# Fitting a minibinder to a bacterial tRNA methyltransferase

A tyrosine juts from a short helix on the tRNA (cytidine(34)-2'-O)-methyltransferase of Burkholderia pseudomallei, offering a binder both an aromatic ring and a backbone to hydrogen-bond with. Nearby lie a second tyrosine, loops carrying aspartates, and a strand.

Target sequence: MFNVVLVEPEIPPNTGNVIRLCANTGARLHLIEPLGFPLDDAKMRRAGLDYHEYAQMRVHRDWDAFVAAEAPDPARMFAFTTRGSGRFHDRAFEPGDWFVFGAETRGLAPALVDRFAPEQRVRLPMRPGNRSLNLSNTVAVVVFEAWRQAGFEGGA

Starting minibinder, 92 residues: RRRRTPLDRQFLSILSRLEVLRRRAGGDKAAPQRLQNEILNAFRDGDRAAVERIAERASKDPRERPLADFARENFERFLELREEDERERARQ

Folding the sequences together gives this model.
């Protein structure tokens, strides 16, 4: 299955929606601190966070702790950034791939993006002059495209 | 939406109580937030050794000790609920 990484997420309802998306698609979720909200935030709980959804999630102190804990394959990690040269749907995704998303207002820090090879930096295509999608919508589009490429295996 | 189980309710109670203790320990600082997350990870993983390591490490800090004490006091009951929940899910 696929892996979703949110780096320093800021907005509780967005993270809550991603938690539910991951539970519904079987994707594993990782959050990289600092979080812009406490985990017991009322807006996250309103989005339906309970133990089952939480159990599919890991929270990591920082990027290096995440790498040490999960040992992700660098060749299978994709940073989603507006500065990415490739369009996400032109990439071949495989089960076990890592999709990395930045904070709602700041995106991924340049120093972190620099850790990804240029071909692992991807973007969603947008109409000219439009730059912003809600984080949870972006994650949903990426996960469902990757899952479509895998034939929606495990789905009904 | 899925119905909440006894485990779900206990988890939310634990989360809320840990948040109160974290706020008392210096609530907007990274260190208390890391301790809270470590406790939640240990509960989720059923990792008794992790709970004891957390408690030993936090025992020297009056601000963090309440979170560690909470973890020790609630860990076994949480594990019981996890086992019950696993059995219920196996029937589905």
């Amino acid at each position: 299955m696929f892996n979703v990484v949110l780096v320093e997420p800021e907005i509780p309802p967005n993270t809550g929606n991603v938690i539910r998306l991951c539970a519904n698609t079987g994707a594993r979720l990782h959050l990289i601190e600092p979080l812009g909200f406490p985990l017991d935030d009322a807006k996250m709980r309103r989005a339906g966070l309970d133990y089952h959804e939480y159990a599919q999630m890991r929270v990591h102190r920082d990027w290096d702790a995440f790498v040490a804990a999960e040992a992700p394959d660098p060749a299978r990690m994709f940073a989603f950034t507006t500065r990415g040269s490739g369009r996400f749907h032109d990439r071949a995704f495989e089960p076990g791939d890592w999709f990395v998303f930045g904070a709602e207002t700041r995106g991924l820090a340049p120093a972190l993006v620099d850790r990804f090879a240029p071909e692992q930096r991807v973007r969603l295509p947008m109409r000219p002059g439009n730059r912003s999608l809600n984080l949870s919508n972006t994650v949903a589009v990426v996960v469902f495209e990757a899952w479509r490429q895998a034939g929606f295996e495990g789905g009904a | 939406r899925r119905r909440r189980t006894p485990l779900d309710r206990q988890f939310l109670s634990i989360l809320s109580r840990l948040e109160v203790l974290r706020r008392r320990a210096g609530g907007d600082k990274a260190a208390p937030q890391r301790l809270q997350n470590e406790i939640l990870n240990a509960f989720r993983d059923g990792d008794r050794a992790a709970v004891e390591r957390i408690a030993e490490r936090a025992s020297k800090d009056p601000r963090e000790r309440p979170l560690a004490d909470f973890a020790r006091e609630n860990f076994e009951r949480f594990l019981e609920l996890r086992e019950e929940d696993e059995r219920e899910r196996a029937r589905q």

That first tyrosine, the target's Tyr51, started out against the binder's Leu7, Phe11, Phe78 and Arg82. A script made substitutions in the best design so far, the incumbent, and only improvements were carried forward. Every structure and binding outcome here was computed, not measured.

## Variant 1

Binder leucine 7, which rested on the target's Tyr51, was changed to tyrosine. What this did, basically, was reduce predicted binding. No reliable pose emerged, so crowding by the larger ring is only a guess.

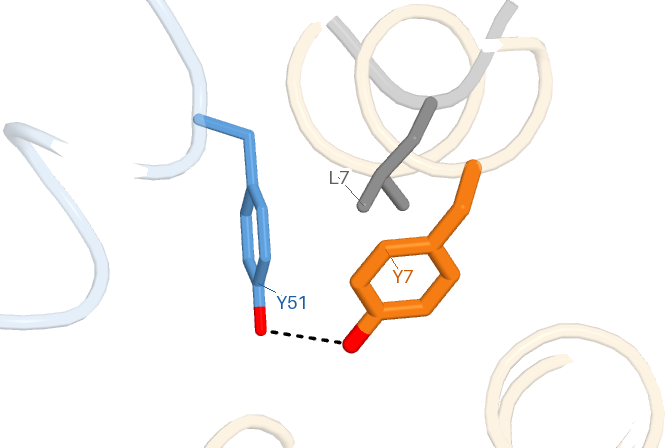
Leucine 7 to tyrosine beside Tyr51, with the old side chain gray, the new one orange and the target blue. Throughout, dashed lines are the polar contacts of just the one model drawn; some don't hold up in repeat predictions, and the text doesn't count them.

## Variant 2

Binder aspartate 8 went to asparagine. It had hydrogen-bonded to the target's Tyr51 backbone while touching the similarly charged Asp50. Next to the incumbent, this variant was predicted to bind about equally well. Asparagine kept both contacts without the charge, suggesting that the repulsion had cost little.

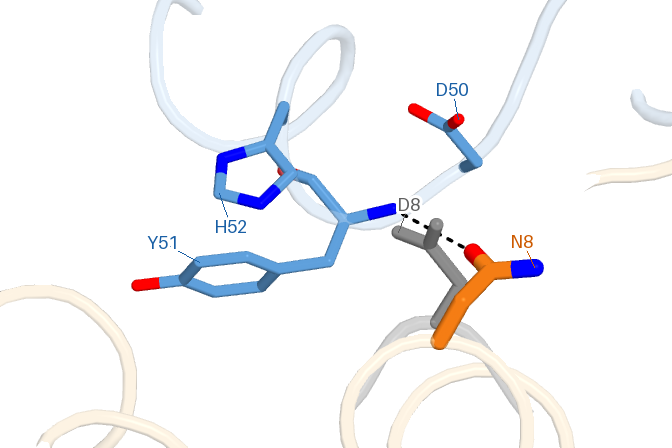
Aspartate 8 to asparagine, with target Asp50, Tyr51 and His52.

## Variant 3

Binder arginine 22, on helix 1 with no lasting target contact, became leucine. Given this substitution, the variant was expected to roughly equal the incumbent. Leucine found no partner either, and small contact shifts elsewhere made no evident difference.

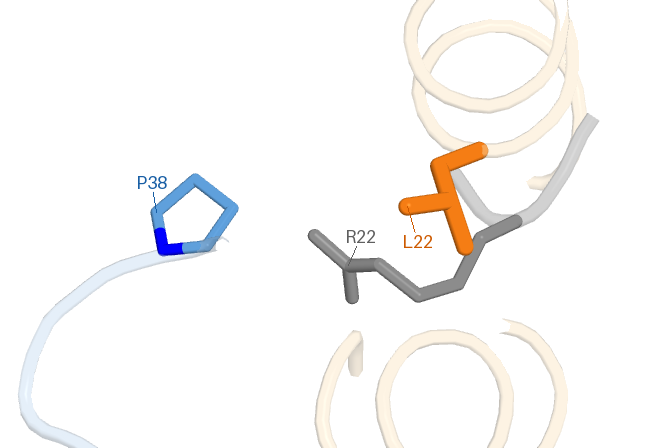
Arginine 22 to leucine near target Pro38.

## Variant 4

The binder changed glutamate 19 to serine, glutamine 33 to arginine and leucine 67 to methionine. Glu19 had touched the target's Pro38 and negatively charged Asp40, Gln33 had grazed Glu33, Leu35 and Phe37, and Leu67 had no regular partner. The predicted summary for the trio: an improvement, and a new incumbent.

Ser19 hydrogen-bonded to Asp40, which also gained salt bridges from binder Arg22 and Arg23. From helix 2, Arg33 hydrogen-bonded to the target's Leu35 and Phe37 backbones and lay against Phe37 and Pro38. Met67 stayed uninvolved. A better match to this acidic loop probably helped, though no single substitution can take the credit.

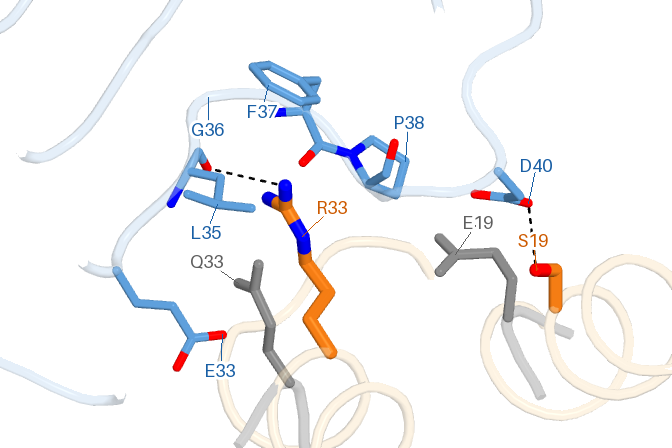
Glutamine 33 to arginine and glutamate 19 to serine, with target Glu33, Leu35, Phe37, Pro38 and Asp40.

## Variant 5

Next came binder aspartate 8 to threonine, aspartate 28 to proline and aspartate 85 to methionine. Asp8 had hydrogen-bonded to the target's Tyr51 and His52, Asp28 sat in a loop without stable target contact, and Asp85 brushed His52. If the binder took these on, its engagement would likely be severely impaired. No dependable pose was found. Losing Asp8's bonds is one possible cause, but the effects could not be separated.

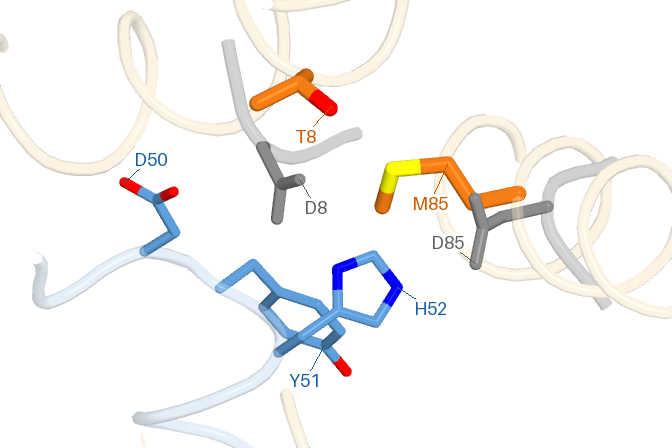
Aspartate 8 to threonine and aspartate 85 to methionine, overlaid on the earlier pose with target Asp50, Tyr51 and His52.

## Variant 6

Binder arginine 22, now salt-bridged to the target's Asp40, became histidine. In essence, this left predicted binding as it was. Histidine made no persistent contact, so the bridge seemed dispensable, perhaps because Ser19 and Arg23 still held Asp40.

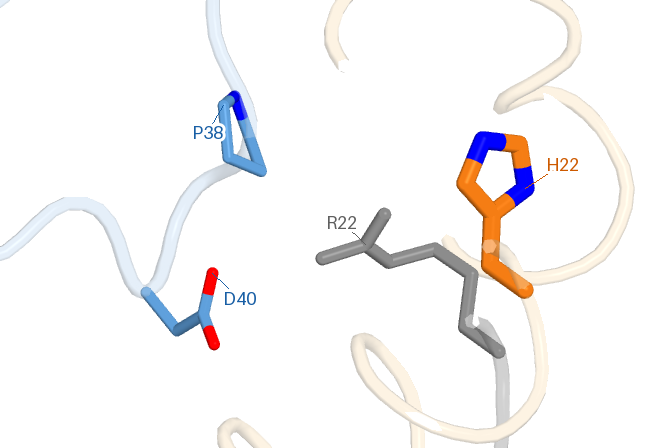
Arginine 22 to histidine, with target Pro38 and Asp40.

## Variant 7

Binder leucine 12, lying against the target's Asp50, became phenylalanine. Beside the incumbent, the variant bound about as well in the model. The ring reached the target's Met44, Arg45 and Leu49, while binder Phe11 lost touch with Asp50 and contacts around His52 shifted. Gains and losses may have cancelled.

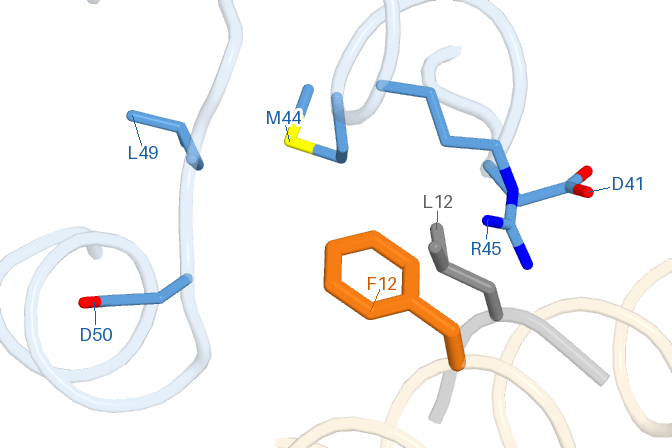
Leucine 12 to phenylalanine among target Met44, Arg45, Leu49 and Asp50.

## Variant 8

Binder leucine 7, still on the target's Tyr51, was shortened to valine. With this substitution, the variant was expected to roughly match the incumbent. Valine also reached Tyr51, suggesting that a compact aliphatic group suited this spot better than tyrosine had.

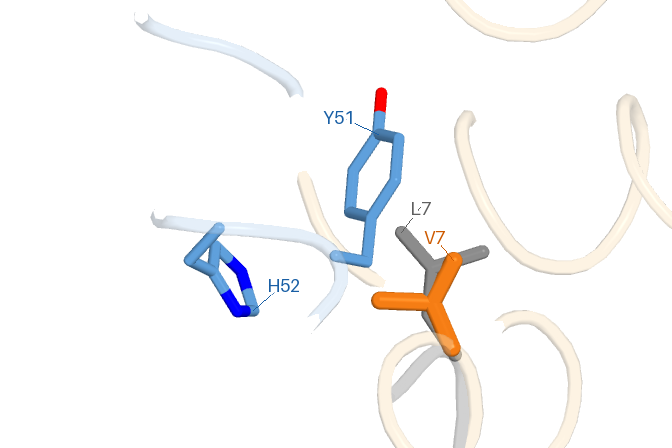
Leucine 7 to valine, with target Tyr51 and His52.

## Variant 9

Binder arginine 23, salt-bridged to the target's Asp40, became valine. The computed verdict: a setback. Valine could neither pair with the acid nor keep any other target contact. This bridge apparently mattered more than its neighbor's at position 22.

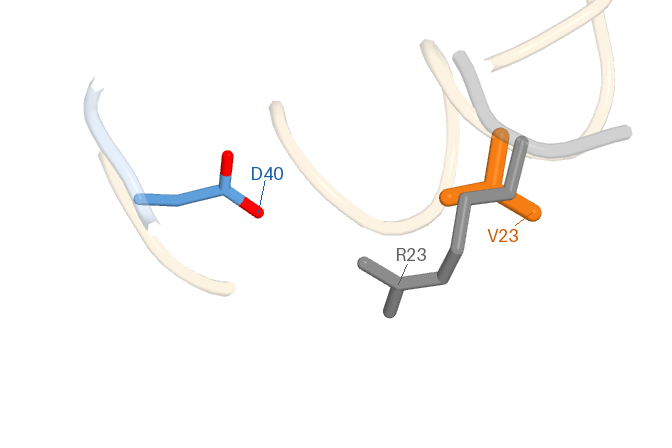
Arginine 23 to valine near target Asp40.

## Variant 10

This variant combined binder arginine 2 to asparagine, leucine 15 to histidine and leucine 40 to isoleucine. On the target, Arg2 had engaged His52 and Glu53, Leu15 had touched Asp40, and Leu40 had leaned on Tyr54. Should the binder adopt all three, engagement would likely suffer greatly. The pose was too uncertain to read. A polar histidine might have disturbed helix 1's packing, but any of the three could have contributed.

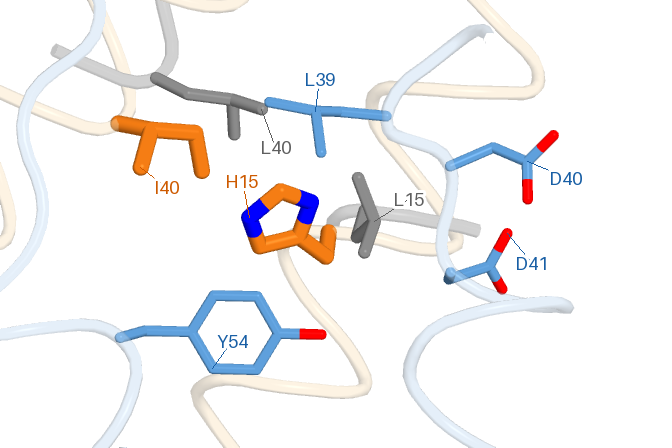
Leucine 15 to histidine and leucine 40 to isoleucine, with target Leu39, Asp40, Asp41 and Tyr54.

## Variant 11

Binder arginine 44, on helix 2, became leucine. It had touched the target's Tyr54, Ala55 and positively charged Arg58, and hydrogen-bonded to the Met57 backbone. What leucine did, basically, was boost predicted binding by a wide margin, making this the incumbent.

Leu44 nestled against Tyr51, Tyr54 and Arg58, and its backbone hydrogen-bonded to Arg58. Binder Leu15 moved from Asp40 onto Tyr54, and binder Asn41 met Arg58 and Val59. Removing a charge repulsion while giving the tyrosines a hydrophobic partner probably let the surfaces fit more closely.

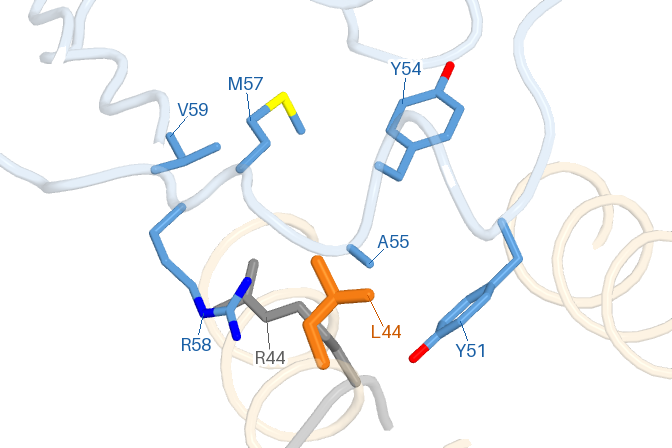
Arginine 44 to leucine among target Tyr51, Tyr54, Met57 and Arg58.

## Variant 12

Binder leucine 12, in contact with the target's Asp50, became proline. Compared with the incumbent, the variant was predicted to bind worse. Proline only skimmed the target's Arg45 and Leu49, and binder Asp8 lost its bond to the Tyr51 backbone. Lacking a backbone amide hydrogen, proline may have distorted helix 1 where phenylalanine had not.

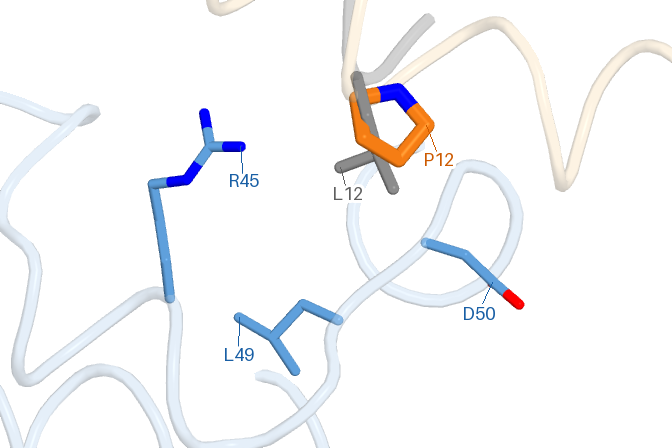
Leucine 12 to proline, with target Arg45, Leu49 and Asp50.

## Variant 13

Binder serine 13, on helix 1 without a consistent target partner, became glycine. Given glycine, the variant was expected to stay about level with the incumbent. Contacts were unchanged, so the helix apparently tolerated the extra flexibility.

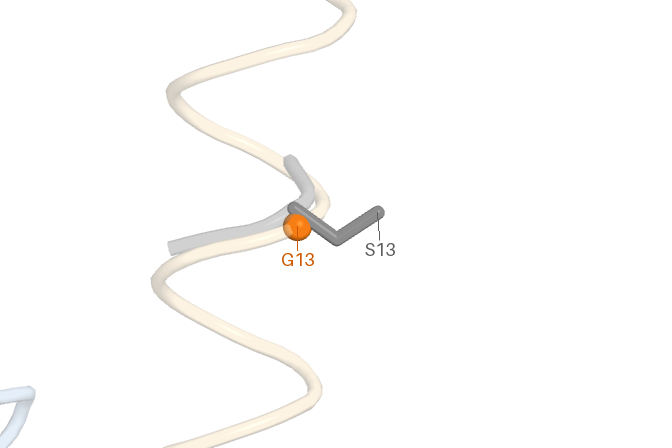
Serine 13 to glycine, with no target residue close enough to show.

## Variant 14

Binder glutamate 86, on helix 4 with no sustained target contact, became alanine. The prediction in brief: a neutral change. Alanine likewise stayed out of the interface, and although binder Leu15 slipped off the target's Tyr54, that seemed to cost little.

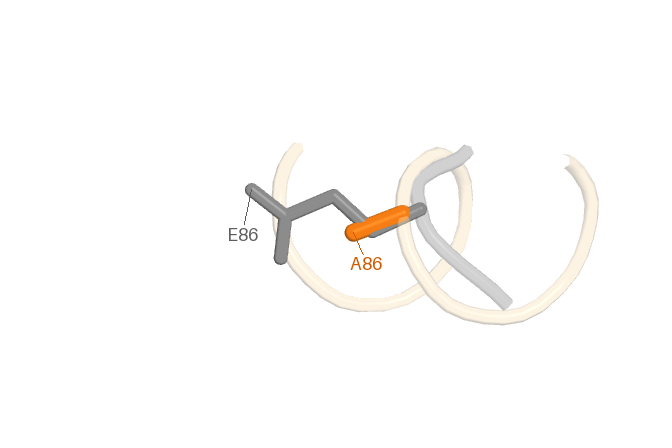
Glutamate 86 to alanine, with no target residue nearby.

## Variant 15

Binder leucine 12 to proline was combined with proline 32 to alanine and phenylalanine 70 to leucine. Only Leu12 had consistently touched the target, at Asp50. If the binder carried these, its engagement would likely be much weaker.

Pro12 grazed the target's Arg45. Binder Arg4 lost its salt bridge to Asp50 and Asp8 its bond to Tyr51, although Arg33 gained a bridge to the target's Glu33. The drop exceeded that for proline alone, hinting that one or both added substitutions unsettled the binder's fold.

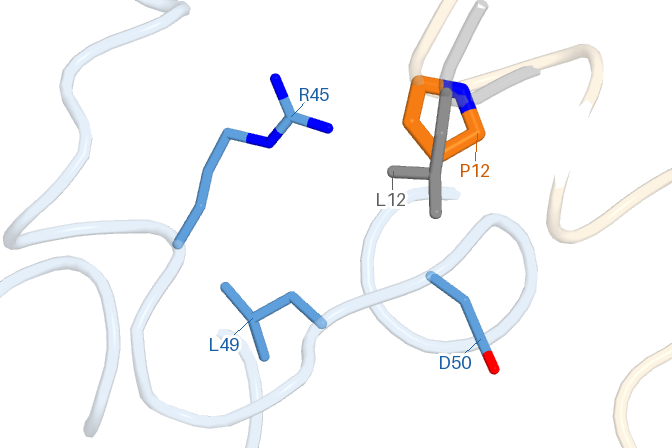
Leucine 12 to proline in this variant, beside target Arg45, Leu49 and Asp50.

## Variant 16

Binder aspartate 8, against the target's Asp50 and bonded to the Tyr51 backbone, became histidine. The basic effect was to cut predicted binding sharply. Histidine still touched Asp50 but lost the hydrogen bond, and binder Arg4 and Leu12 let go of Asp50. Since asparagine had been tolerated, size and hydrogen-bond geometry probably mattered more than charge.

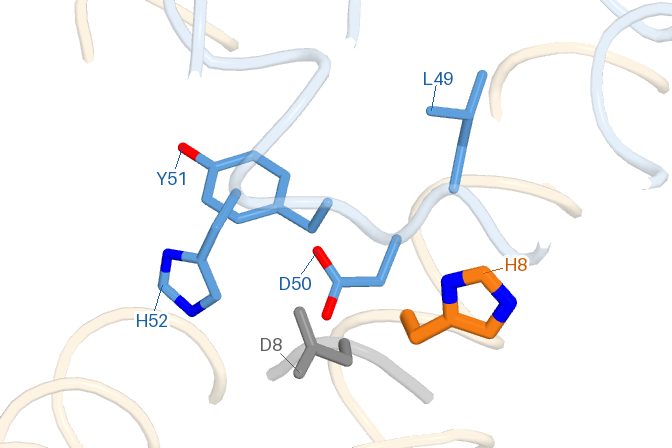
Aspartate 8 to histidine, with target Leu49, Asp50, Tyr51 and His52.

## Variant 17

Binder aspartate 45, salt-bridged from helix 2 to the target's Arg58, became asparagine. Given this substitution, the variant was expected to fall short of the incumbent. Asparagine still touched and hydrogen-bonded to Arg58, while binder Arg33 came off Pro38. A neutral amide seemingly could not replace the charge pairing.

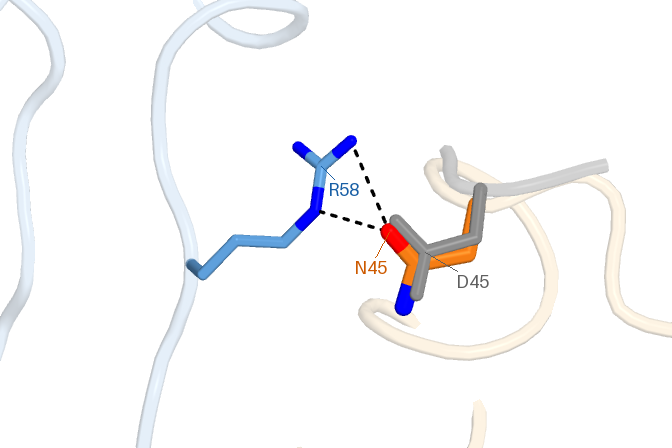
Aspartate 45 to asparagine beside target Arg58.

## What the target wants

Variant 11 was the best overall, predicted to bind far better than the start. It carried glutamate 19 to serine, glutamine 33 to arginine, arginine 44 to leucine and leucine 67 to methionine.

Final sequence: RRRRTPLDRQFLSILSRLSVLRRRAGGDKAAPRRLQNEILNAFLDGDRAAVERIAERASKDPRERPMADFARENFERFLELREEDERERARQ

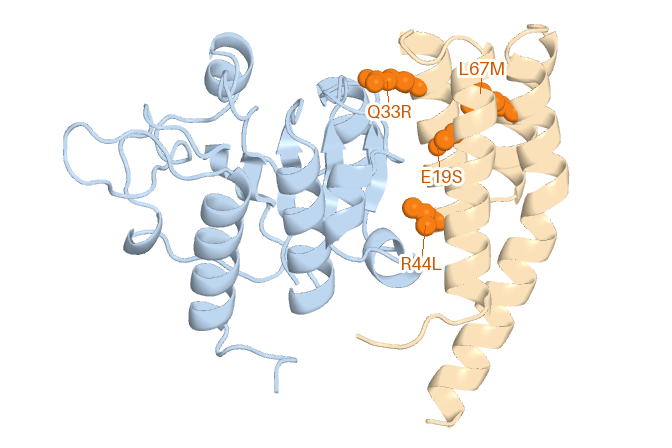
The final complex, with the target pale blue, the binder pale orange and the changed side chains as orange spheres.

The predictions favored hydrophobic cover for the target's Tyr51 and Tyr54: leucine at binder position 44, a compact aliphatic residue at 7, and supporting contacts from Phe11, Leu15 and Phe78. At position 8 they favored aspartate or asparagine, either able to bond to the Tyr51 backbone.

Around that center, they favored complementary charges, with binder Arg23 facing Asp40 and binder Asp45 facing Arg58. Ser19 and Arg33 suited the target's loop from Leu35 to Asp40, though they were tested only as part of a group. Binder positions 13, 22 and 86 tolerated the substitutions tried.

The predictions argued against tyrosine at 7, histidine at 8, proline at 12, arginine at 44, and giving up the salt bridges at 23 or 45.